Interviewer: A leucine that meets both the first and second helices of our starting minibinder stands out at this site on the phosphocarrier protein HPr from Peptococcaceae.

The target sequence is: MEREIIIKNRSGLHARPAAKLVAFAKGFAEKITLSKGEKSAPATSLLAILGLGISQGDKVKVAVEGEEAEQVLDQFAQFAEQLAQEEAR

The 93-residue starting design is: QRRREEEEERREIERFRQMLIALRRLRAALEELEEGGEENDEDEELEFEIIDAELDELEEVLRRVTSRSARRRRRIIEREIRVIRRLIRRLRQ

The predicted pose of the binder on its target:
Amino acid sequence: MEREIIIKNRSGLHARPAAKLVAFAKGFAEKITLSKGEKSAPATSLLAILGLGISQGDKVKVAVEGEEAEQVLDQFAQFAEQLAQEEAR
Amino acid sequence: QRRREEEEERREIERFRQMLIALRRLRAALEELEEGGEENDEDEELEFEIIDAELDELEEVLRRVTSRSARRRRRIIEREIRVIRRLIRRLRQ
Repeated sequence: MEREIIIKNRSGLHARPAAKLVAFAKGFAEKITLSKGEKSAPATSLLAILGLGISQGDKVKVAVEGEEAEQVLDQFAQFAEQLAQEEAR
Repeated sequence: QRRREEEEERREIERFRQMLIALRRLRAALEELEEGGEENDEDEELEFEIIDAELDELEEVLRRVTSRSARRRRRIIEREIRVIRRLIRRLRQ
């Protein structure tokens, strides 16, 4: 199951929001993978995510494998949106 | 057999390159945080714990690298790790 989301954080997925996303992703048994272009990273690896170089406005593909893939994908995408909203306040 | 070894070495070089890029981005972010003078908070402490755990994992991976051609690359990455750990220590004070 996969979905494309747009990263709205002003500085992209920089270290702080990326670390929060990693902590959130580690709470799931399902495998979550982030992709930008030809590069991908497990959502549970901060260094791999930073290696993607995700900027504001970038389209990022979120892929989830597992039994509850759609529910996990929904929650992950919602959390990512919340991070951008928190940063903008 | 020789082909397999060449492919494995190529993959190893690329992994080192990606590690270094990610570490340099992380270092820059921490330096920016230090320059901003922000007080450490609960979210930052969790972030530092995640970073330390990732660095521990990376160091374990590096210990398994015995290739002579990889020794210099390993040392470069180990140096970056030490700089990052020092930055985190300063931020935690």

How are edits judged?

Designer: Every structure here is computed, and every effect reflects a model's rating of the predicted interface, with nothing measured. Each trial is compared with the parent, the best design so far, and its edits carry forward only if it ranks better. The leucine you mention is target L47.

Interviewer: The first trial is R79Q, in the binder's third helix. What happens?

Designer: R79 has no lasting contact with the target, and the edit ranks about the same. Glutamine makes none either, which probably explains the indifference.

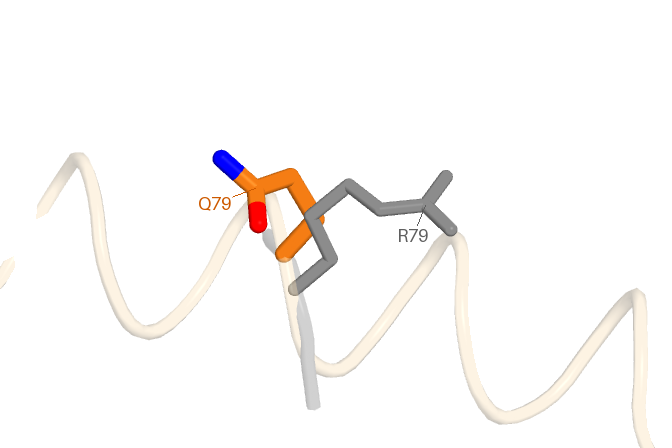
Close-up of R79Q, with the old side chain gray and the new one orange; target residues, blue in close-ups, are too distant to appear. In every panel, a dashed line is a polar contact in that particular model; the discussion ignores those that don't recur across predictions.

Interviewer: What about L58E, in the second helix?

Designer: Binder L58 only grazes target L47. The edit is predicted to be harmless, with no gain. Glutamate rests against that leucine, but the contact apparently adds little.

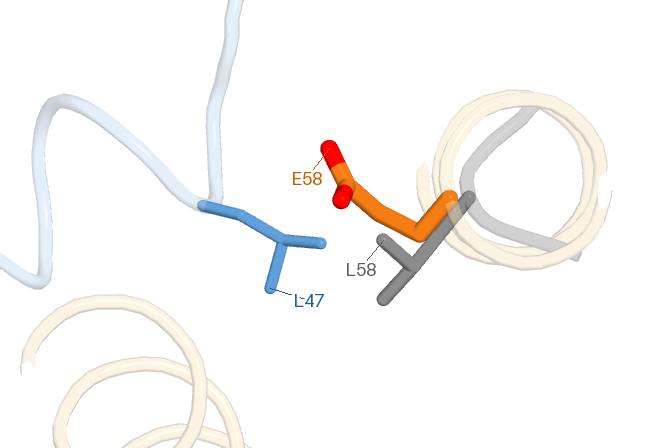
L58E beside target L47.

Interviewer: And A22T together with D43Q?

Designer: Binder A22, in the first helix, sits against target L47, while D43, in the second, forms a salt bridge with target K20. The pair ranks worse. Threonine touches target L47 and L50, and glutamine still touches K20 without the charge pairing. The bridge from binder D41 to target R16 also goes. Lost attraction or crowding could be responsible, and the edits can't be separated.

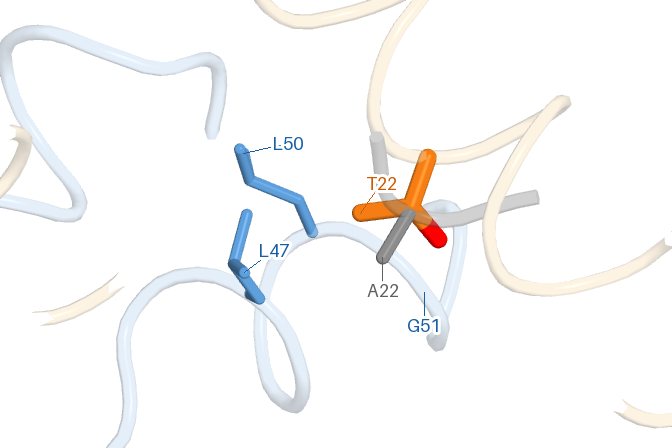
A22T with target L47, L50 and G51.

Interviewer: How does E54W fare?

Designer: Binder E54, in the second helix, lies against target S45, L46 and L47 and hydrogen-bonds to the backbone of those leucines. The predicted effect is strongly negative. The binder can no longer be placed reliably on the target. Tryptophan is bulky and cannot accept those hydrogen bonds, so it probably removes an anchor.

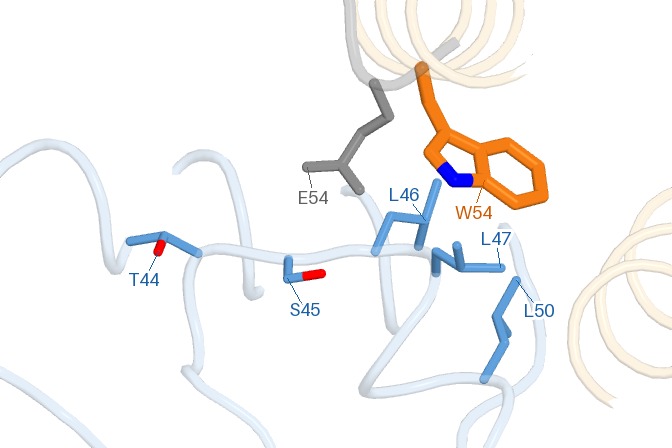
E54W among target T44, S45, L46, L47 and L50.

Interviewer: What comes of pairing E80Y with V83I?

Designer: Both sit in the binder's third helix, without stable target contact. The design ranks better and becomes the parent. Neither new residue reaches the target, though binder M19 replaces binder L23 against target L47. The contacts don't explain the gain.

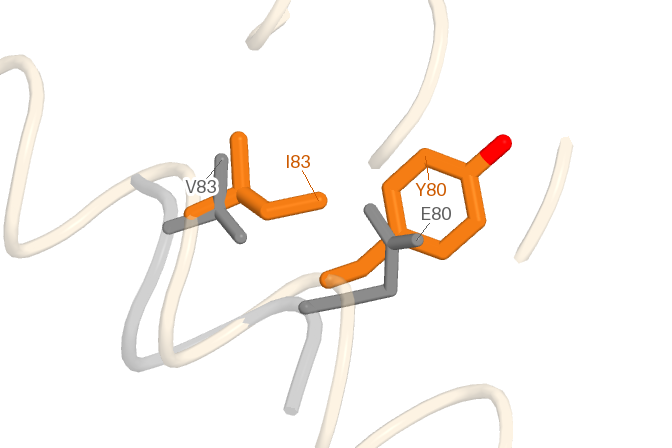
E80Y and V83I, with no target residue near enough to draw.

Interviewer: And M19I with A22Y?

Designer: In the first helix, binder M19 touches target L47, and A22 now touches target L47 and L50. Together the edits are expected to hurt badly. No dependable arrangement of the complex emerges. Tyrosine may be too large for the alanine's space, but the isoleucine could contribute too.

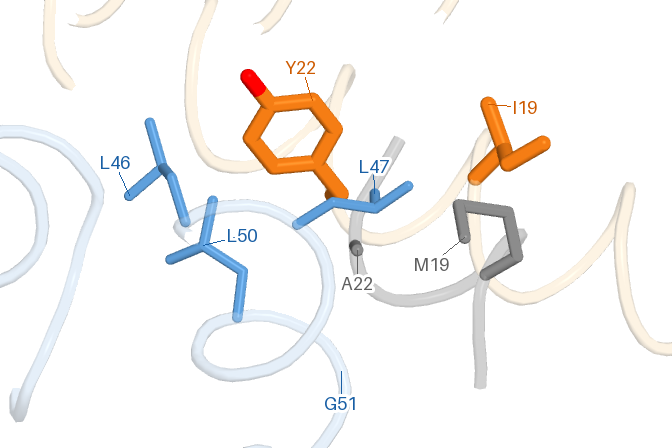
M19I and A22Y near target L46, L47, L50 and G51.

Interviewer: What does E44D do?

Designer: In this parent, E44 of the binder's second helix hardly reaches target R16. The edit is predicted to be helpful and is kept. Aspartate forms a salt bridge with R16, while binder E47 lets go of it. Binder L46 also meets target A23, and binder I50 meets target A19. The shorter side chain may place its charge more suitably.

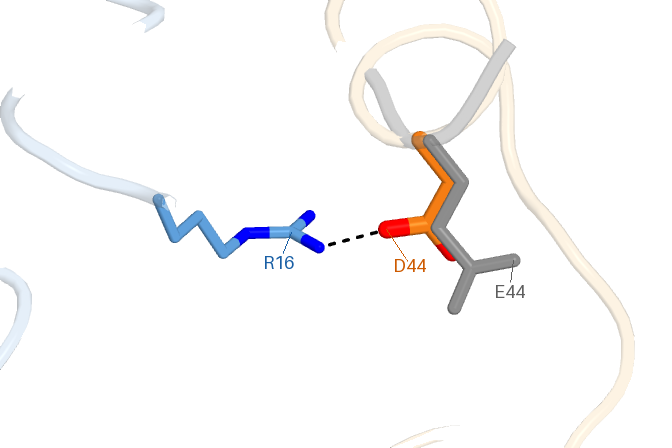
E44D beside target R16.

Interviewer: Then D44N, at the same position?

Designer: It replaces the aspartate bridging to target R16, and the predicted effect is neutral, so D44 stays. Asparagine hydrogen-bonds to R16. Since it matches aspartate while glutamate trails, a short polar side chain seems to matter more than charge.

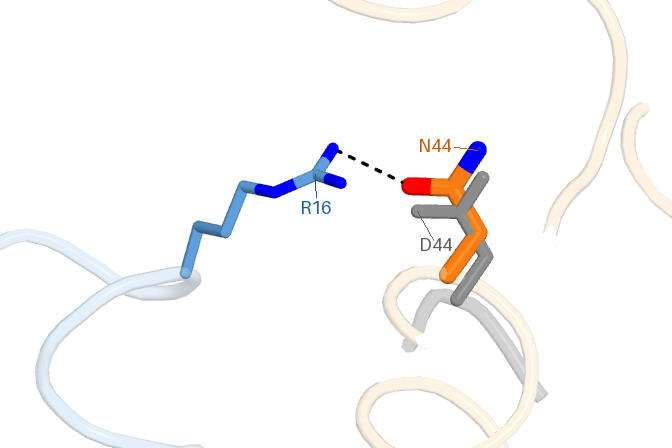
D44N beside target R16.

Interviewer: What about R25F, in the first helix?

Designer: Binder R25 donates a hydrogen bond to the backbone of target L50. The edit is predicted to be harmful. Phenylalanine lies against target G53 but has no side-chain donor, and that contact probably fails to replace the bond.

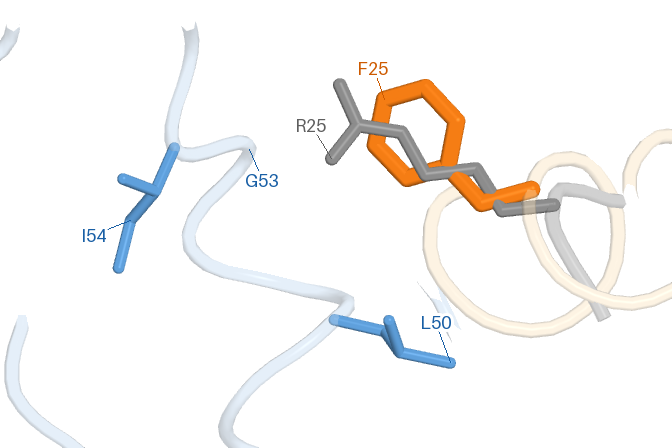
R25F with target L50, G53 and I54.

Interviewer: How does E47L turn out?

Designer: Binder E47, in the second helix, now touches only target A19. The predicted effect is positive, giving a new parent. The leucine covers target A15 and A19, while binder L33 reaches target R16 and binder R25 bonds to the backbone of target G51. A few other contacts drop out. Those alanines form a nonpolar patch that likely suits leucine better than an unpaired charge.

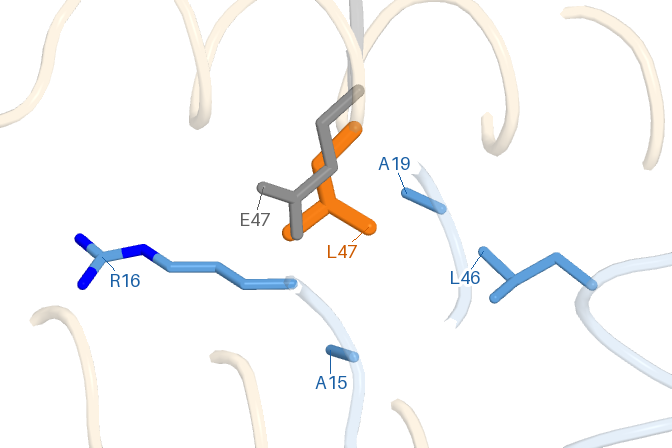
E47L among target A15, R16, A19 and L46.

Interviewer: And A53E, further along that helix?

Designer: Binder A53 has no regular partner on the target. The edit ranks level with the parent. Glutamate gains a salt bridge to target K26, but exposed charge pairs often contribute little because water competes for them, which may apply here.

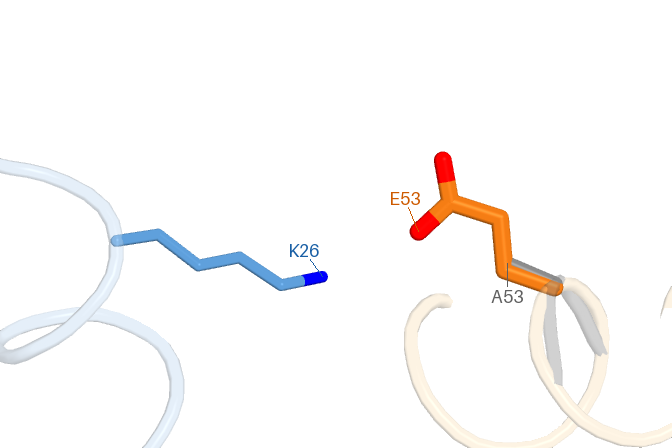
A53E beside target K26.

Interviewer: What does the charge reversal E8R do?

Designer: E8, early in the binder's first helix, makes no consistent target contact. The edit is expected neither to help nor to hurt. Arginine also finds no partner, so the position seems to lie outside the interface.

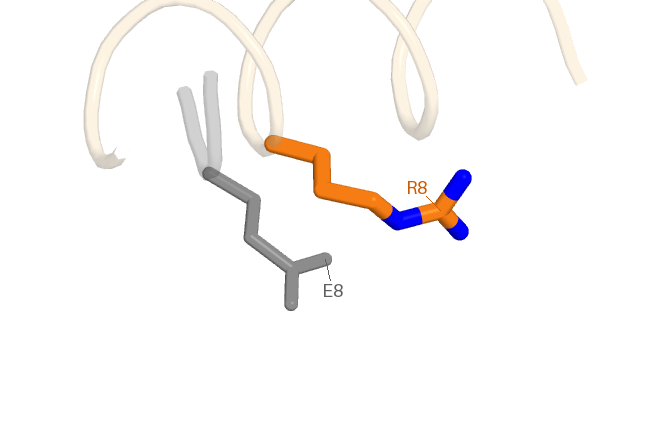
E8R, with no target residue close enough to show.

Interviewer: What about L33E?

Designer: Binder L33, late in the first helix, leans on target R16. The ranking is essentially unchanged. Glutamate forms a salt bridge with R16, apparently an even trade for the leucine's packing.

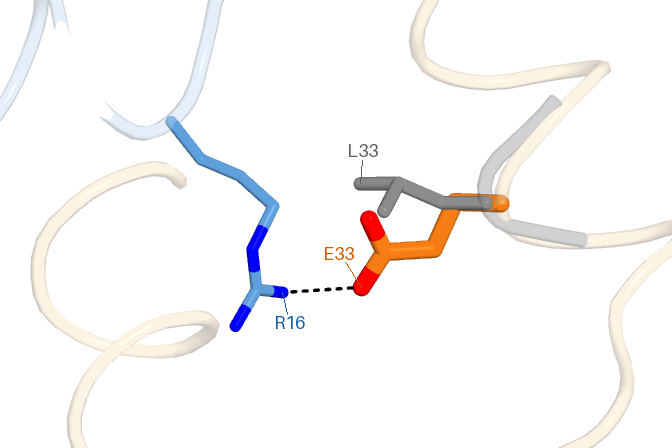
L33E beside target R16.

Interviewer: Next come L46F and I51F together. What is the result?

Designer: In the second helix, binder L46 touches target K20 and A23, and binder I51 touches target L46. This trial ranks far worse. F46 keeps only target A23, while F51 meets target A15 and L46. Contacts shift elsewhere, and binder R25 loses its bond to target G51. The rings may push the helices out of position, though neither can be blamed alone.

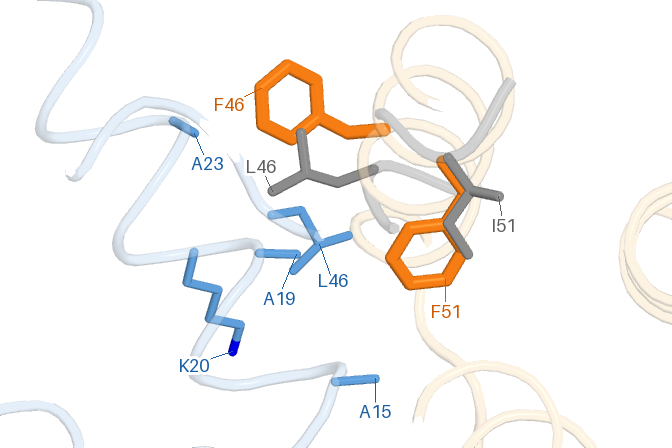
L46F and I51F with target A15, A19, K20, A23 and L46.

Interviewer: And L33D?

Designer: The parent still has L33 against target R16. This edit is predicted to be harmless but no better. Aspartate bridges to R16 as glutamate does, suggesting that the position accepts either packing or charge pairing.

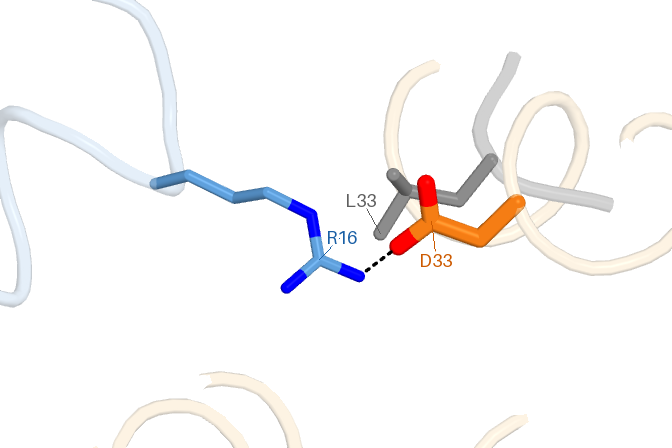
L33D beside target R16.

Interviewer: How does A29S do?

Designer: Binder A29, in the first helix, rests against target H14. The edit is expected to help and carries forward. Serine touches target A15 and hydrogen-bonds to its backbone. Binder M19, I21 and A22 gain contacts with target L47, G51 and L50 respectively, while binder R25 loses its bonds to target L50 and G51 but holds the backbone of target I54. A small hydroxyl probably satisfies the A15 backbone without crowding it.

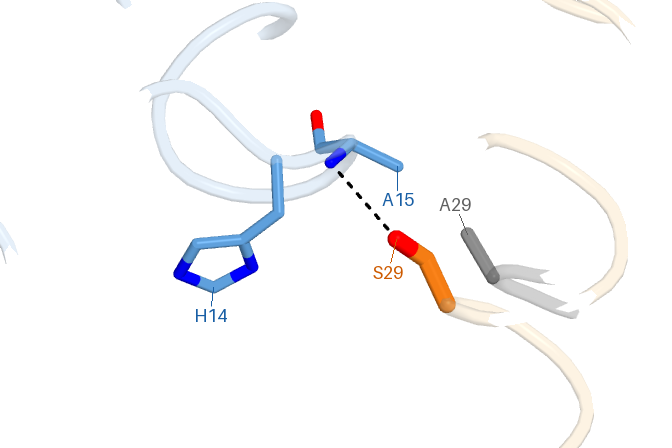
A29S with target H14 and A15.

Interviewer: What happens with E54R?

Designer: Binder E54 hydrogen-bonds to target S45 and the backbone of target L46 and L47, nestling against them. The edit is predicted to be very harmful. Arginine merely touches target L47, and those bonds are gone. Backbone NH groups at the start of a helix favor a negative acceptor, which would explain why both arginine and tryptophan fare so poorly.

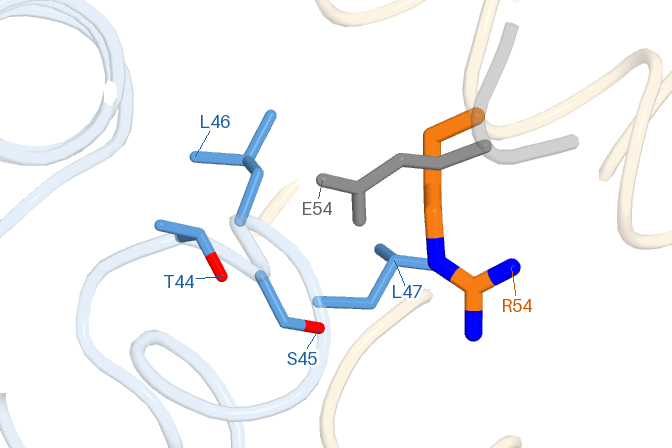
E54R among target T44, S45, L46 and L47.

Interviewer: And A53E, on the current parent?

Designer: Binder A53 still lacks a steady partner, and the edit again ranks about the same. The bridge to target K26 returns, with added packing on target V22 and A23, but these contacts seem to offer no net benefit.

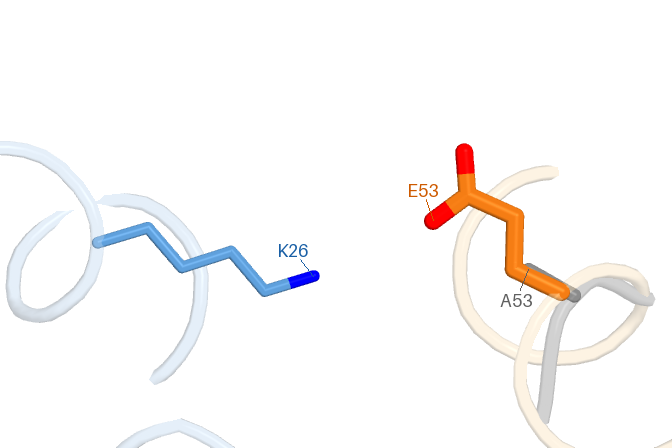
A53E with target K26.

Interviewer: Which design is best overall?

Designer: The one carrying E80Y, V83I, E44D, E47L and A29S. It ranks far better than the start, and its interface is predicted with confidence.

Its sequence is: QRRREEEEERREIERFRQMLIALRRLRASLEELEEGGEENDEDDELLFEIIDAELDELEEVLRRVTSRSARRRRRIIERYIRIIRRLIRRLRQ

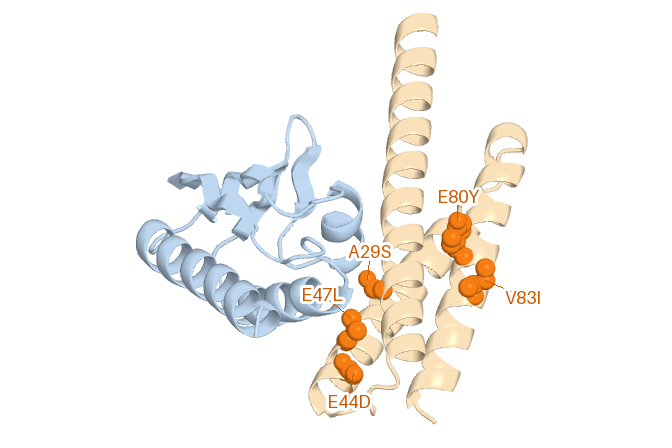
The whole final complex, with the target pale blue, the binder pale orange and side chains that differ from the start as orange spheres.

Interviewer: So what does this target want from a binder?

Designer: The predictions favor hydrogen bonds to its backbone around a closely fitted nonpolar center. The clearest need is binder E54, an acceptor for target S45 and the backbone of target L46 and L47. Binder R25 supplies a long donor to the backbone near target I54, and binder S29 a small hydroxyl at target A15.

In the center, binder M19, A22 and L26 cover target L47 and L50, while binder L47 and I50 cover target A15, A19 and L46. Target R16 is best met by a short polar residue at binder position 44. The third-helix pair is also favored, for unclear reasons.

Extra salt bridges from binder positions 33 and 53 bring no predicted gain. The predictions argue against giving up the backbone bonds of binder E54 or R25. Less certainly, since those edits come in pairs, they also discourage enlarging binder A22, removing the charge of binder D43, or putting aromatic rings at binder positions 46 and 51.